# Building an antibody interface on a YraN family protein

The target is a YraN family protein from *Marinomonas*; the sequence shown may be one domain of it.

Target sequence: MQRKQAQTNDLPLKKTIGNQAEKLAKLFLENENLTFIENNFLCQFGEIDLIFTDSNSIIFVEVRYRSSKSRGSAAESITLSKQRKVSKSAQYWLKKQQLELSPIRFDAILFDGEVSINNLNWIKAIF

Starting antibody Fv, with heavy chain (HC) and light chain (LC) each numbered sequentially: VH: EVQLQESGAELMKPGASVKISCKATGYKYDSNDVEWIKQRPGHSLEWIGEIASGLGKRYYNEKVKGKVTFTADASSNTAYMQLSSLTSEDSAVYYCAREELDDIYWGQGTTLTVSS VL: DIELTQSPATLSVTPGDSVSLSCRASQSVQNDLHWYQQKSHESPRLLIKYASESASGIPSRFSGSGSGTDFTLSINSVETEDFGVYFCQQDDYEYATFGGGTKLDIK

This is the structural model for those sequences.
């Protein structure tokens, strides 16, 4: 459960970078013709960064930022624990929206290095 | 309230395969996930993995890759875990569990004994 | 893997005593640390979730504290039904892991 984590402690710097990453990811996905639904959905199971739809599916998007230099480092930070929390949160969100039968997809927007379009990698159906 | 009923105790020989079931009854679910946990005698609990059948997702602990397979039958609200190529190290109690918003619910456990 | 180290391994007490059980994580798990009780031949029962939140129906004598790497389960005035094994569990990183347990025995 992450009911007050994102905004209560740490600090402005870390929050600011995460907010910039989410904003850029949202703009990028809108430019790719996805329709924004909601951001920062929080429930006792976990948190979902961004929720979009295309013409057919609900797309749950994880936004990650890593300063690591190794290939795929940001993707490796999406552990089984995180995947399971996102999955449970998505199921709960779908139930609240009465969309349980909708096709779904889990995507990631990963930034390796600075938060910029040049460092953005969009991985569809990452899990 | 959630109730999880597991299949009964199993006595198996090395090399065999077994399928343990977990039937859920009694309600609405905040998620459709069924988790599986192993406990060898005198040891702690070990998370095996999870099936989110409503999403078509299966999550396995890397340590059990190739040993364990999850399936489910939505019409009967039953999840299954199959263990293959059994060894004495597979002798344990196996629990299923389901996390809801307010609590986590556990099956009664299935005792698996693998003896030569 | 995140390792959870529980201490002591066994704690012998008289009913009425107050006790503290320790769980230490090898790296921060933030507040994603939970406590279970397991009595002989029973399934685990959730006591405390997210370090300090009491699960439904848990007596108020059970409480949890801590964050990051150091966590404590406190039992004020142990009752005879409290004897059993207590496990901590994290699910913040990689996959869920459990501590080795603390056995609470009657002295």
């Amino acid at each position: 459960m992450q009911r007050k984590q994102a905004q209560t402690n740490d600090l402005p710097l870390k929050k600011t970078i995460g907010n910039q990453a989410e904003k850029l990811a949202k703009l990028f996905l809108e430019n790719e013709n996805l329709t924004f639904i909601e951001n920062n959905f929080l429930c006792q199971f976990g948190e979902i960064d961004l929720i979009f739809t295309d013409s057919n599916s609900i797309i749950f998007v994880e936004v990650r930022y890593r300063s690591s230099k190794s290939r795929g480092s940001a993707a490796e930070s999406i552990t089984l624990s995180k995947q399971r929390k996102v999955s449970k949160s998505a199921q709960y969100w779908l139930k609240k929206q009465q969309l349980e039968l909708s096709p779904i997809r889990f995507d990631a927007i990963l930034f390796d290095g600075e938060v910029s379009i040049n460092n953005l990698n969009w991985i569809k159906a990452i899990f | 309230e959630v109730q999880l009923q597991e299949s009964g105790a199993e006595l198996m020989k090395p090399g065999a395969s077994v399928k343990i079931s977990c039937k859920a009854t009694g309600y609405k679910y905040d998620s459709n996930d069924v988790e599986w946990i192993k406990q060898r005698p005198g040891h702690s609990l070990e998370w095996i993995g999870e099936i989110a059948s409503g999403l078509g997702k299966r999550y396995y602990n890397e340590k059990v890759k190739g040993k364990v397979t999850f399936t489910a039958d939505a019409s009967s609200n039953t999840a299954y875990m199959q263990l293959s190529s059994l060894t004495s190290e597979d002798s344990a109690v196996y629990y299923c569990a389901r996390e809801e918003l307010d609590d986590i619910y556990w099956g009664q456990g299935t005792t698996l004994t693998v003896s030569s | 893997d995140i390792e959870l180290t529980q201490s002591p391994a066994t704690l012998s007490v008289t009913p009425g005593d107050s006790v503290s059980l320790s769980c230490r994580a090898s790296q921060s798990v933030q507040n994603d640390l939970h406590w279970y009780q397991q009595k002989s031949h029973e399934s685990p029962r959730l006591l405390i979730k997210y370090a300090s939140e009491s699960a439904s129906g848990i007596p108020s004598r059970f409480s949890g504290s801590g964050s990051g790497t150091d966590f404590t389960l406190s039992i004020n005035s142990v009752e005879t039904e409290d004897f059993g094994v207590y496990f901590c569990q994290q699910d913040d990183y990689e996959y869920a892991t459990f501590g080795g347990g603390t056995k609470l025995d009657i002295k």

Every structure and every binding outcome described here was computed, and none was measured in the laboratory.

## CDR-H3 and the light-chain loops

The first step made two mutations in the starting design: HC leucine 101 to glycine, and LC glutamate 94 to aspartate. HC Leu101, in CDR-H3, had packed against Gln44, Phe45 and Tyr92 of the target. LC Glu94, in CDR-L3, had made backbone hydrogen bonds to target Thr79, Leu80 and Ser81. The pair was predicted to be severely damaging, and the starting design remained the running best. The model could no longer place the binder with confidence, so there are no new contacts to compare. Glycine has no side chain with which to replace leucine's hydrophobic packing, which may explain part of the loss, but the two mutations were not separated.

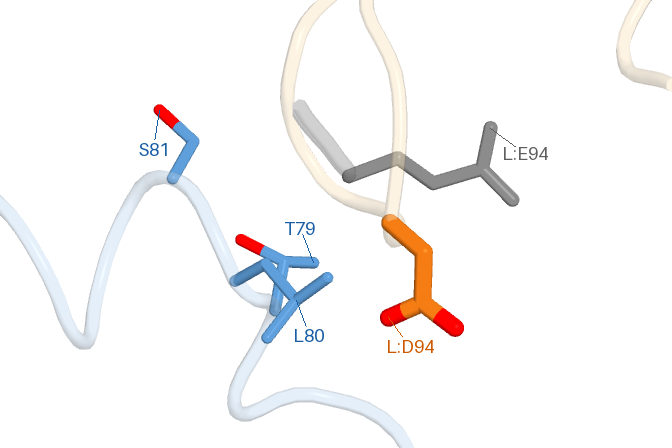
LC glutamate 94 to aspartate, shown with target residues Thr79, Leu80 and Ser81; the old side chain is gray, the new one orange and the target blue. The close-ups each come from a single predicted structure, whose polar contacts are dashed; the description keeps to bonds found in a majority of the models.

The next step also started from the original design and changed two light-chain residues: LC aspartate 32 to glutamate in CDR-L1, and LC tyrosine 93 to phenylalanine in CDR-L3. LC Asp32 had formed a salt bridge with target Lys85, while LC Tyr93 had packed on target Thr79. Predicted binding was greatly reduced, and neither mutation was kept. Again the model gave no trustworthy placement. Both replacements are conservative, one keeping the negative charge and the other the aromatic ring, and the contacts don't explain so large a drop.

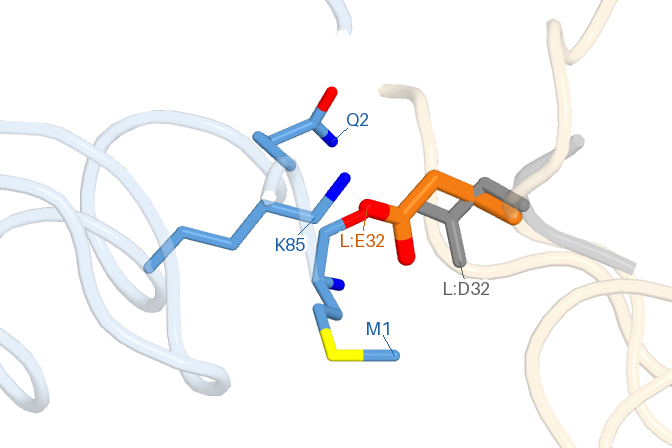
LC aspartate 32 to glutamate, with the variant laid onto the earlier design's pose, near target residues Met1, Gln2 and Lys85.

## CDR-H2 across the helix and strands

The third step combined HC leucine 55 to isoleucine with LC tyrosine 93 to glycine. HC Leu55, in CDR-H2, had packed against target Ser87, Gln91, Ile104 and Phe106, and LC Tyr93 on target Thr79. Together the mutations were computed to be favorable, and this variant became the running best. HC Ile55 kept all four of its predecessor's contacts. LC Gly93 now made backbone hydrogen bonds to target Thr79 and Ser81, and neighboring LC Glu94 packed on Thr79. Removing the bulky tyrosine side chain may have made room for this backbone contact, though the benefit can't be assigned to either mutation alone.

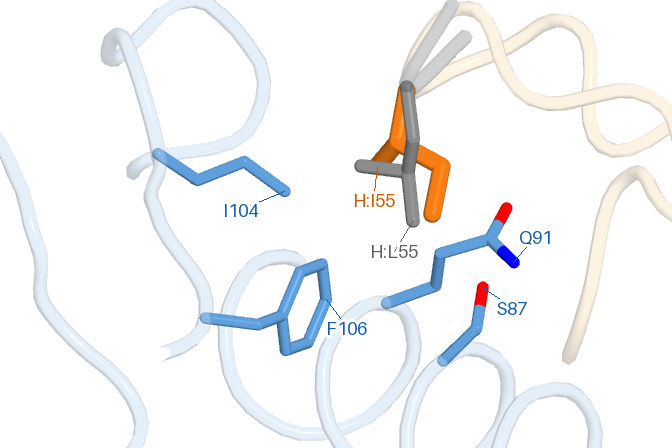
HC leucine 55 to isoleucine, with target residues Ser87, Gln91, Ile104 and Phe106.

Two more CDR-H2 positions were then changed together: HC alanine 52 to leucine and HC lysine 57 to isoleucine. HC Ala52 had made only slight contact with target Gln91. HC Lys57 had packed on target Phe106, and its side chain had hydrogen-bonded to the backbone of target Phe127. Predicted binding was essentially unchanged, so the pair was not carried forward. HC Leu52 packed on target Ser87 and Lys88, but HC Ile57 was left with only marginal contact to Ser87 and Phe106. The new hydrophobic packing may have offset the lost lysine hydrogen bond, since isoleucine's side chain can't form one.

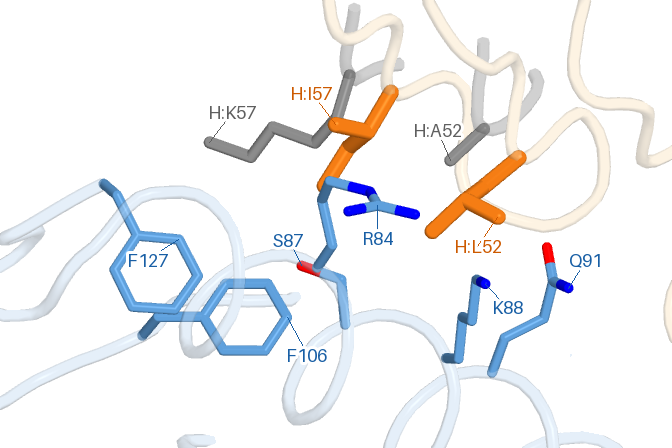
HC alanine 52 to leucine and HC lysine 57 to isoleucine, with target residues Arg84, Ser87, Lys88, Gln91, Phe106 and Phe127.

HC alanine 52 to leucine was tried again on the same running best, this time with HC serine 31 to alanine in CDR-H1 and with HC Lys57 left in place. HC Ser31 had packed on target Phe45; HC Ala52, as before, had little contact. This combination was predicted to be advantageous and became the running best. HC Ala31 had no steady contact with the target, whereas HC Leu52 again packed on target Ser87 and Lys88. The larger hydrophobic side chain at 52 is a plausible contributor, but the change at 31 came with it, so its share is uncertain.

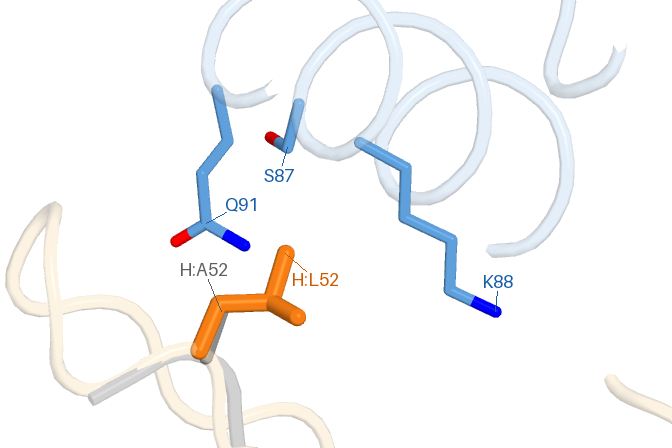
HC alanine 52 to leucine, with target residues Ser87, Lys88 and Gln91.

## CDR-H1 beside Phe45 and the lysines

Attention now moves to CDR-H1, where HC tyrosine 29 became phenylalanine and HC aspartate 33 became valine. HC Tyr29 had packed on target Lys95, and the side chain of HC Asp33 had hydrogen-bonded to target Gln91. Predicted binding was improved, and both mutations were carried forward. HC Phe29 packed on target Tyr92, Lys95 and Lys96, while HC Val33 packed on target Phe45 and Lys88. This came despite the loss of two salt bridges elsewhere, from HC Glu35 to Arg84 and from HC Glu99 to Lys88. A hydrophobic side chain probably suits position 33 because it lies beside aromatic Phe45.

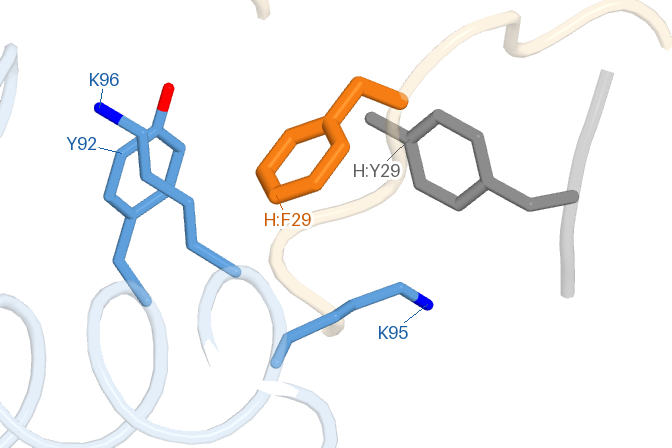
HC tyrosine 29 to phenylalanine, with the old binder laid onto the new pose, near target residues Tyr92, Lys95 and Lys96.

The following step paired HC asparagine 32 to aspartate with HC isoleucine 55 to proline. HC Asn32 had made a backbone hydrogen bond to target Gln91. HC Ile55 had made one too, besides packing on Ser87, Gln91, Ile104 and Phe106. The pair was computed to be strongly unfavorable, and the running best stood. HC Asp32 kept its backbone bond, but HC Pro55 lost both its own and the packing on Ser87. The whole binder shifted, and HC Phe29 gave up its contacts with Tyr92, Lys95 and Lys96. Proline's rigid ring may have been hard for this loop to accommodate, although the aspartate can't be cleared of blame.

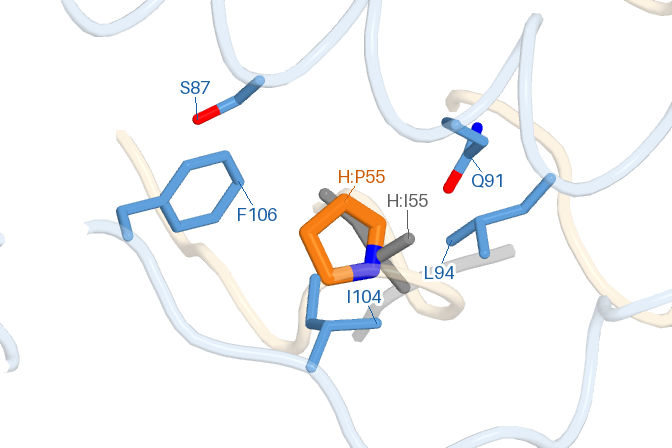
HC isoleucine 55 to proline, with target residues Ser87, Gln91, Leu94, Ile104 and Phe106.

## CDR-L3 against the basic helix

HC glutamate 100 to phenylalanine was next tested with LC aspartate 91 to threonine. HC Glu100 had no steady contact with the target. LC Asp91 was much busier: its side chain formed a salt bridge with target Arg84 and a hydrogen bond to Ser81, and its backbone hydrogen-bonded to Lys85. Predicted binding was reduced by a wide margin, and the running best was retained. HC Phe100 still found no steady partner, and LC Thr91 only grazed target Ser81 and Lys85. The likeliest reason is that neutral threonine can't replace aspartate's negative charge opposite Arg84.

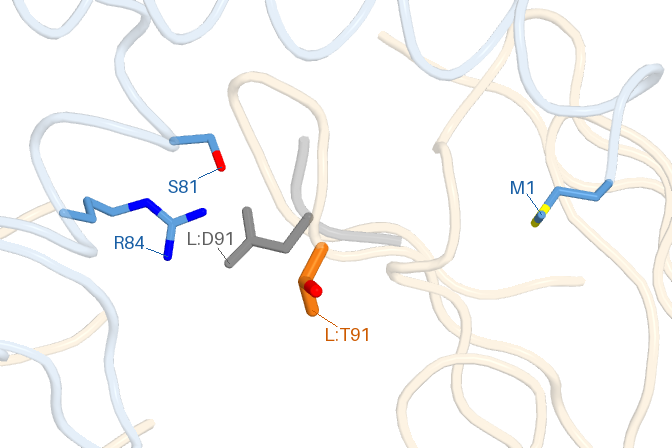
LC aspartate 91 to threonine, with target residues Met1, Ser81 and Arg84.

The same aspartate was changed again, LC aspartate 91 to tyrosine, alongside LC glycine 93 to glutamate. In the running best, LC Gly93 made backbone hydrogen bonds to target Thr79 and Ser81. This pair, too, was predicted to be severely damaging, and was dropped. LC Tyr91 actually gained partners, packing on target Arg3, Arg84 and Lys88 and hydrogen-bonding to the latter two through its side chain. LC Glu93, however, kept a backbone bond only to Ser81, and the salt bridge from LC Asp32 to Lys85 disappeared. Losing the negative charge at 91 may have mattered more than the added contacts, but the change at 93 could also have contributed.

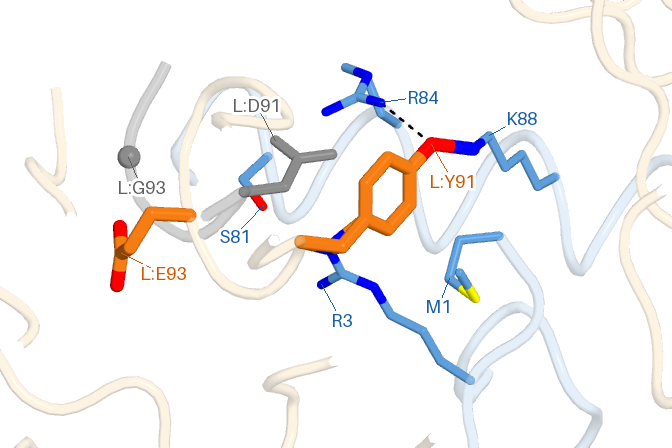
LC aspartate 91 to tyrosine and LC glycine 93 to glutamate, with target residues Met1, Arg3, Ser81, Arg84 and Lys88.

Three mutations then came together: HC phenylalanine 29 back to tyrosine, HC valine 33 to isoleucine, and LC glutamate 94 to aspartate. HC Phe29 had packed on target Tyr92, Lys95 and Lys96, and HC Val33 on Phe45 and Lys88. The side chain of LC Glu94 had hydrogen-bonded to the backbone of target Leu80 while packing on that residue. The set was computed to be favorable and became the running best. HC Tyr29 retained only slight contact with Lys95, and HC Ile33 kept both of valine's partners. The side chain of LC Asp94 now hydrogen-bonded to the backbone of both Leu80 and Ser81, and its own backbone bonded to Arg84. These added polar contacts may account for some of the gain. LC glutamate 94 to aspartate had also been part of the failed first step, when LC Tyr93 was still present and HC Leu101 was removed, so its effect may depend on its surroundings.

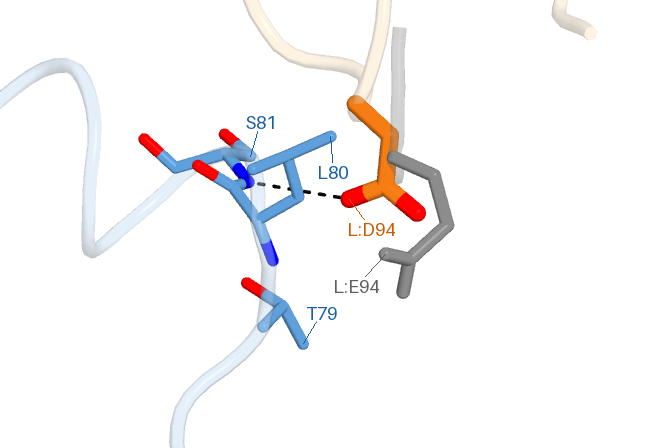
LC glutamate 94 to aspartate, with target residues Thr79, Leu80 and Ser81.

## Acidic and small contacts around the rim

On this new running best, LC aspartate 32 was changed to serine and LC aspartate 92 to glutamate. Both aspartates had formed salt bridges with target Lys85, and LC Asp92 had also made a backbone hydrogen bond to Ser81. The mutations were predicted to be tolerated, with no clear gain, and were not adopted. LC Ser32 lost contact with the target, but LC Glu92 kept both of its predecessor's interactions. One acid facing Lys85 may therefore be enough.

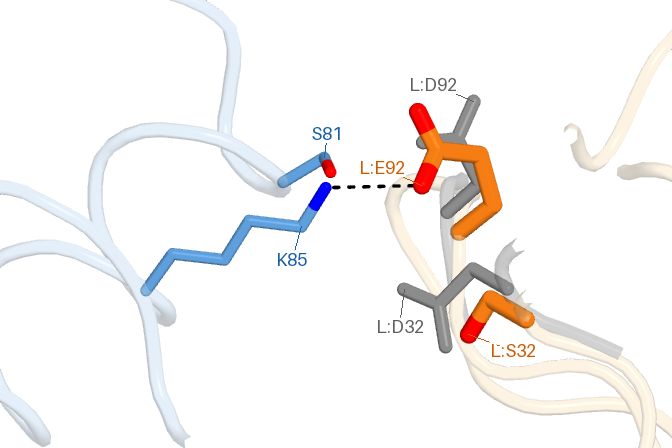
LC aspartate 92 to glutamate and LC aspartate 32 to serine, with target residues Ser81 and Lys85.

Next came HC glutamate 35 to glutamine and LC tyrosine 50 to serine. HC Glu35 had formed a salt bridge with target Lys88. LC Tyr50 had packed on target Gln44, with its side chain hydrogen-bonded to that residue's backbone. Predicted binding was about the same, so the running best was left alone. HC Gln35 only brushed Lys88, and LC Ser50 had no steady contact. Other acids, including HC Glu50 and HC Glu99, still faced Lys88, which may explain why losing one charge cost so little.

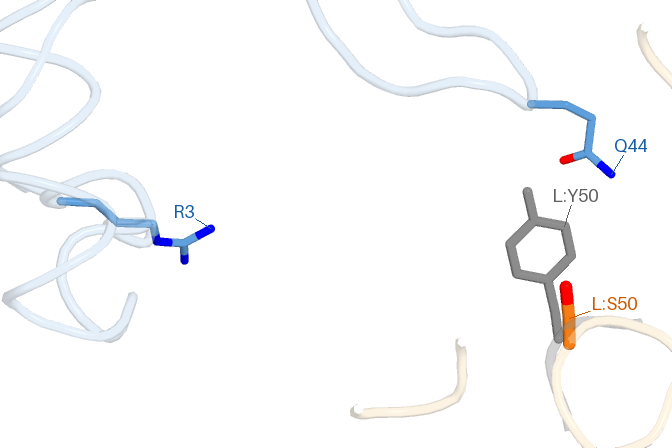
LC tyrosine 50 to serine, with target residues Arg3 and Gln44.

A further pair tested small side chains: HC alanine 31 to glycine and LC alanine 96 to asparagine. HC Ala31 had packed on target Phe45 and made a backbone hydrogen bond to Gln91; LC Ala96 had slight contact with Arg84. The outcome was computed to be neutral, and neither mutation was carried forward. HC Gly31 lost its steady contacts, while LC Asn96 touched Arg84 as lightly as alanine had. The contacts of HC Ala31 may simply contribute little, as its side chain is so small.

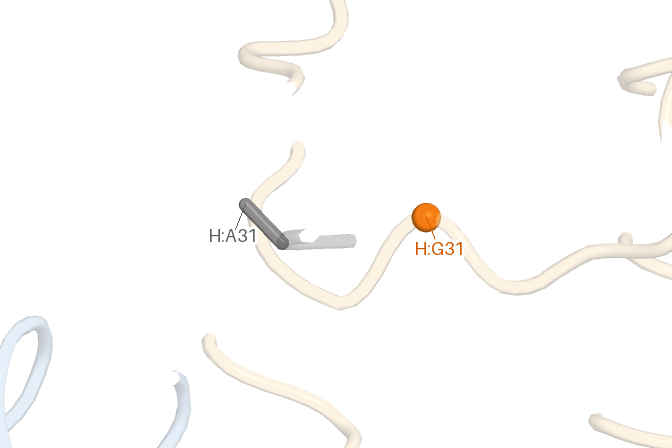
HC alanine 31 to glycine, with the old binder laid onto the new pose and no target residue close enough to be drawn.

## CDR-H2 and its neighbors revisited

HC tyrosine 59 to leucine was tried with LC glycine 93 to glutamine. HC Tyr59, in CDR-H2, had packed on target Leu80, Arg84 and Ser87, and its side chain had hydrogen-bonded to Ser87. LC Gly93 had only light contact with Ser81 and Arg84. Predicted binding fell sharply, and the running best was unaffected. The model lost its confident placement of the binder. Leucine keeps some hydrophobic bulk but has neither tyrosine's hydroxyl nor its aromatic ring, a possible cause, though the glutamine may share responsibility.

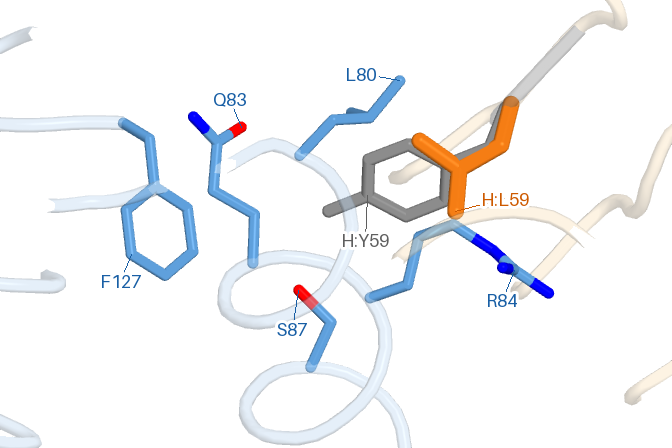
HC tyrosine 59 to leucine, with the variant laid onto the earlier design's pose, near target residues Leu80, Gln83, Arg84, Ser87 and Phe127.

A triple change followed: HC isoleucine 33 to tyrosine, HC isoleucine 55 to histidine, and LC aspartate 94 to phenylalanine. HC Ile33 had packed on target Phe45 and Lys88. HC Ile55 had packed on Ser87, Gln91, Ile104 and Phe106, with a backbone hydrogen bond to Gln91. LC Asp94 had bonded through its side chain to the backbone of Leu80 and Ser81. The set was predicted to be severely damaging and was discarded, again without a reliable pose. Phenylalanine's side chain can't replace aspartate's hydrogen bonds, which is one likely problem among three untested separately.

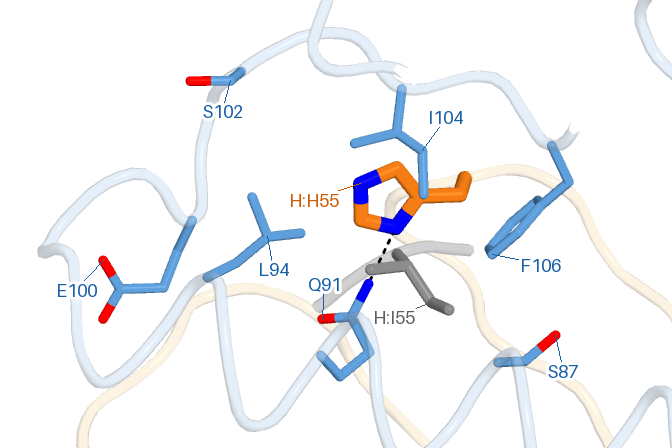
HC isoleucine 55 to histidine, with target residues Ser87, Gln91, Leu94, Glu100, Ser102, Ile104 and Phe106.

HC leucine 52 to tyrosine was then combined with LC asparagine 31 to glycine. HC Leu52 had packed on target Ser87 and Lys88, and LC Asn31 had only slight contact with Arg3. The pair was computed to be unfavorable, by a clear but smaller margin than the previous set, and was not kept. HC Tyr52 held leucine's contacts and added Gln91, while LC Gly31 touched nothing steadily. Elsewhere, HC Ile33 lost its packing on Phe45 and HC Glu35 its salt bridge with Lys88. The larger tyrosine may have disturbed these neighbors.

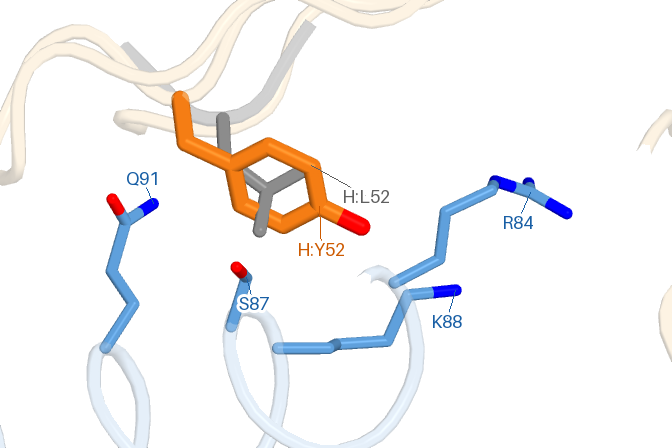
HC leucine 52 to tyrosine, with target residues Arg84, Ser87, Lys88 and Gln91.

Another step changed three heavy-chain residues: HC tyrosine 29 to glycine, HC glutamate 50 to tyrosine, and HC leucine 101 to asparagine. HC Tyr29 had barely met target Lys95. HC Glu50 had formed salt bridges with Arg84 and Lys88, and HC Leu101 had packed on Gln44, Phe45 and Tyr92. Predicted binding was drastically reduced, and the running best was kept. HC Gly29 and HC Asn101 had no steady contacts. HC Tyr50 packed on Leu80 and hydrogen-bonded to Gln83 through its side chain, but the binder had shifted. Loss of the negative charge at 50 and the hydrophobic side chain at 101 probably both hurt, though their shares are unknown.

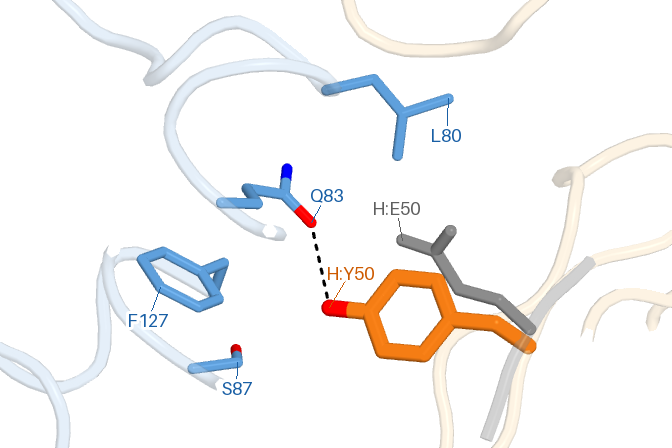
HC glutamate 50 to tyrosine, with the old binder laid onto the new pose, near target residues Leu80, Gln83, Ser87 and Phe127.

## The best design

The overall best is the variant that restored HC Tyr29 and introduced HC Ile33 and LC Asp94. Relative to the start, it carries HC Ala31, Ile33, Leu52 and Ile55, and LC Gly93 and Asp94. Its predicted binding is much better than the starting design's, and its modelled interface is confident.

Final design: VH: EVQLQESGAELMKPGASVKISCKATGYKYDANIVEWIKQRPGHSLEWIGEILSGIGKRYYNEKVKGKVTFTADASSNTAYMQLSSLTSEDSAVYYCAREELDDIYWGQGTTLTVSS VL: DIELTQSPATLSVTPGDSVSLSCRASQSVQNDLHWYQQKSHESPRLLIKYASESASGIPSRFSGSGSGTDFTLSINSVETEDFGVYFCQQDDGDYATFGGGTKLDIK

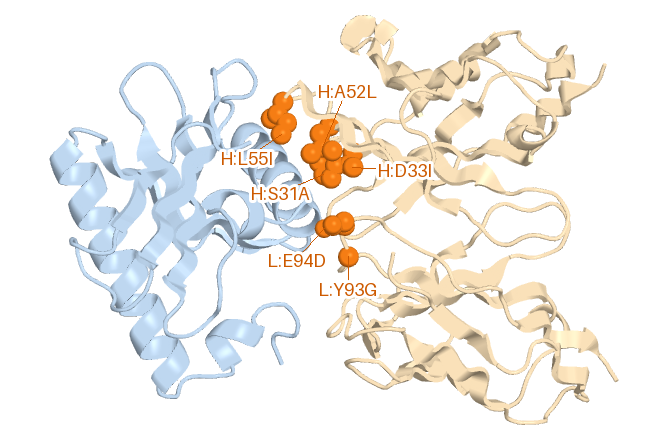
The whole final complex, with the target pale blue, the binder pale orange and the side chains that differ from the start as orange spheres.

## What this target wants from a binder

The predictions favor a hydrophobic heavy-chain surface surrounded by acids. HC 55 suits isoleucine, packed against Ile104 and Phe106; proline and histidine there both appeared in failed combinations. Valine or isoleucine fits HC 33 beside Phe45, and leucine fits HC 52 near Ser87 and Lys88. HC Leu101 looks worth keeping, since both sets that replaced it, with glycine or asparagine, did very badly. HC Tyr59 also deserves caution, though its one replacement was never tested alone.

The target's helix presents Arg84, Lys85 and Lys88, so negative charge is valuable. LC Asp91 has the strongest case: threonine and tyrosine each accompanied a large predicted loss. HC Glu50 probably belongs with it. LC 94 favors a short acid that can reach the backbone of Leu80 and Ser81, while LC 93 seems best as glycine, with larger side chains best avoided.

Other positions look more forgiving. Changes at HC 31, HC 35, LC 50 and LC 96 left predicted binding about the same, and LC 92 accepted either acid. LC 32 gives no clear rule: serine was tolerated in one pair, yet glutamate was part of a failed one. Because most mutations were tested in combination, these preferences are best treated as starting points for single-mutation tests.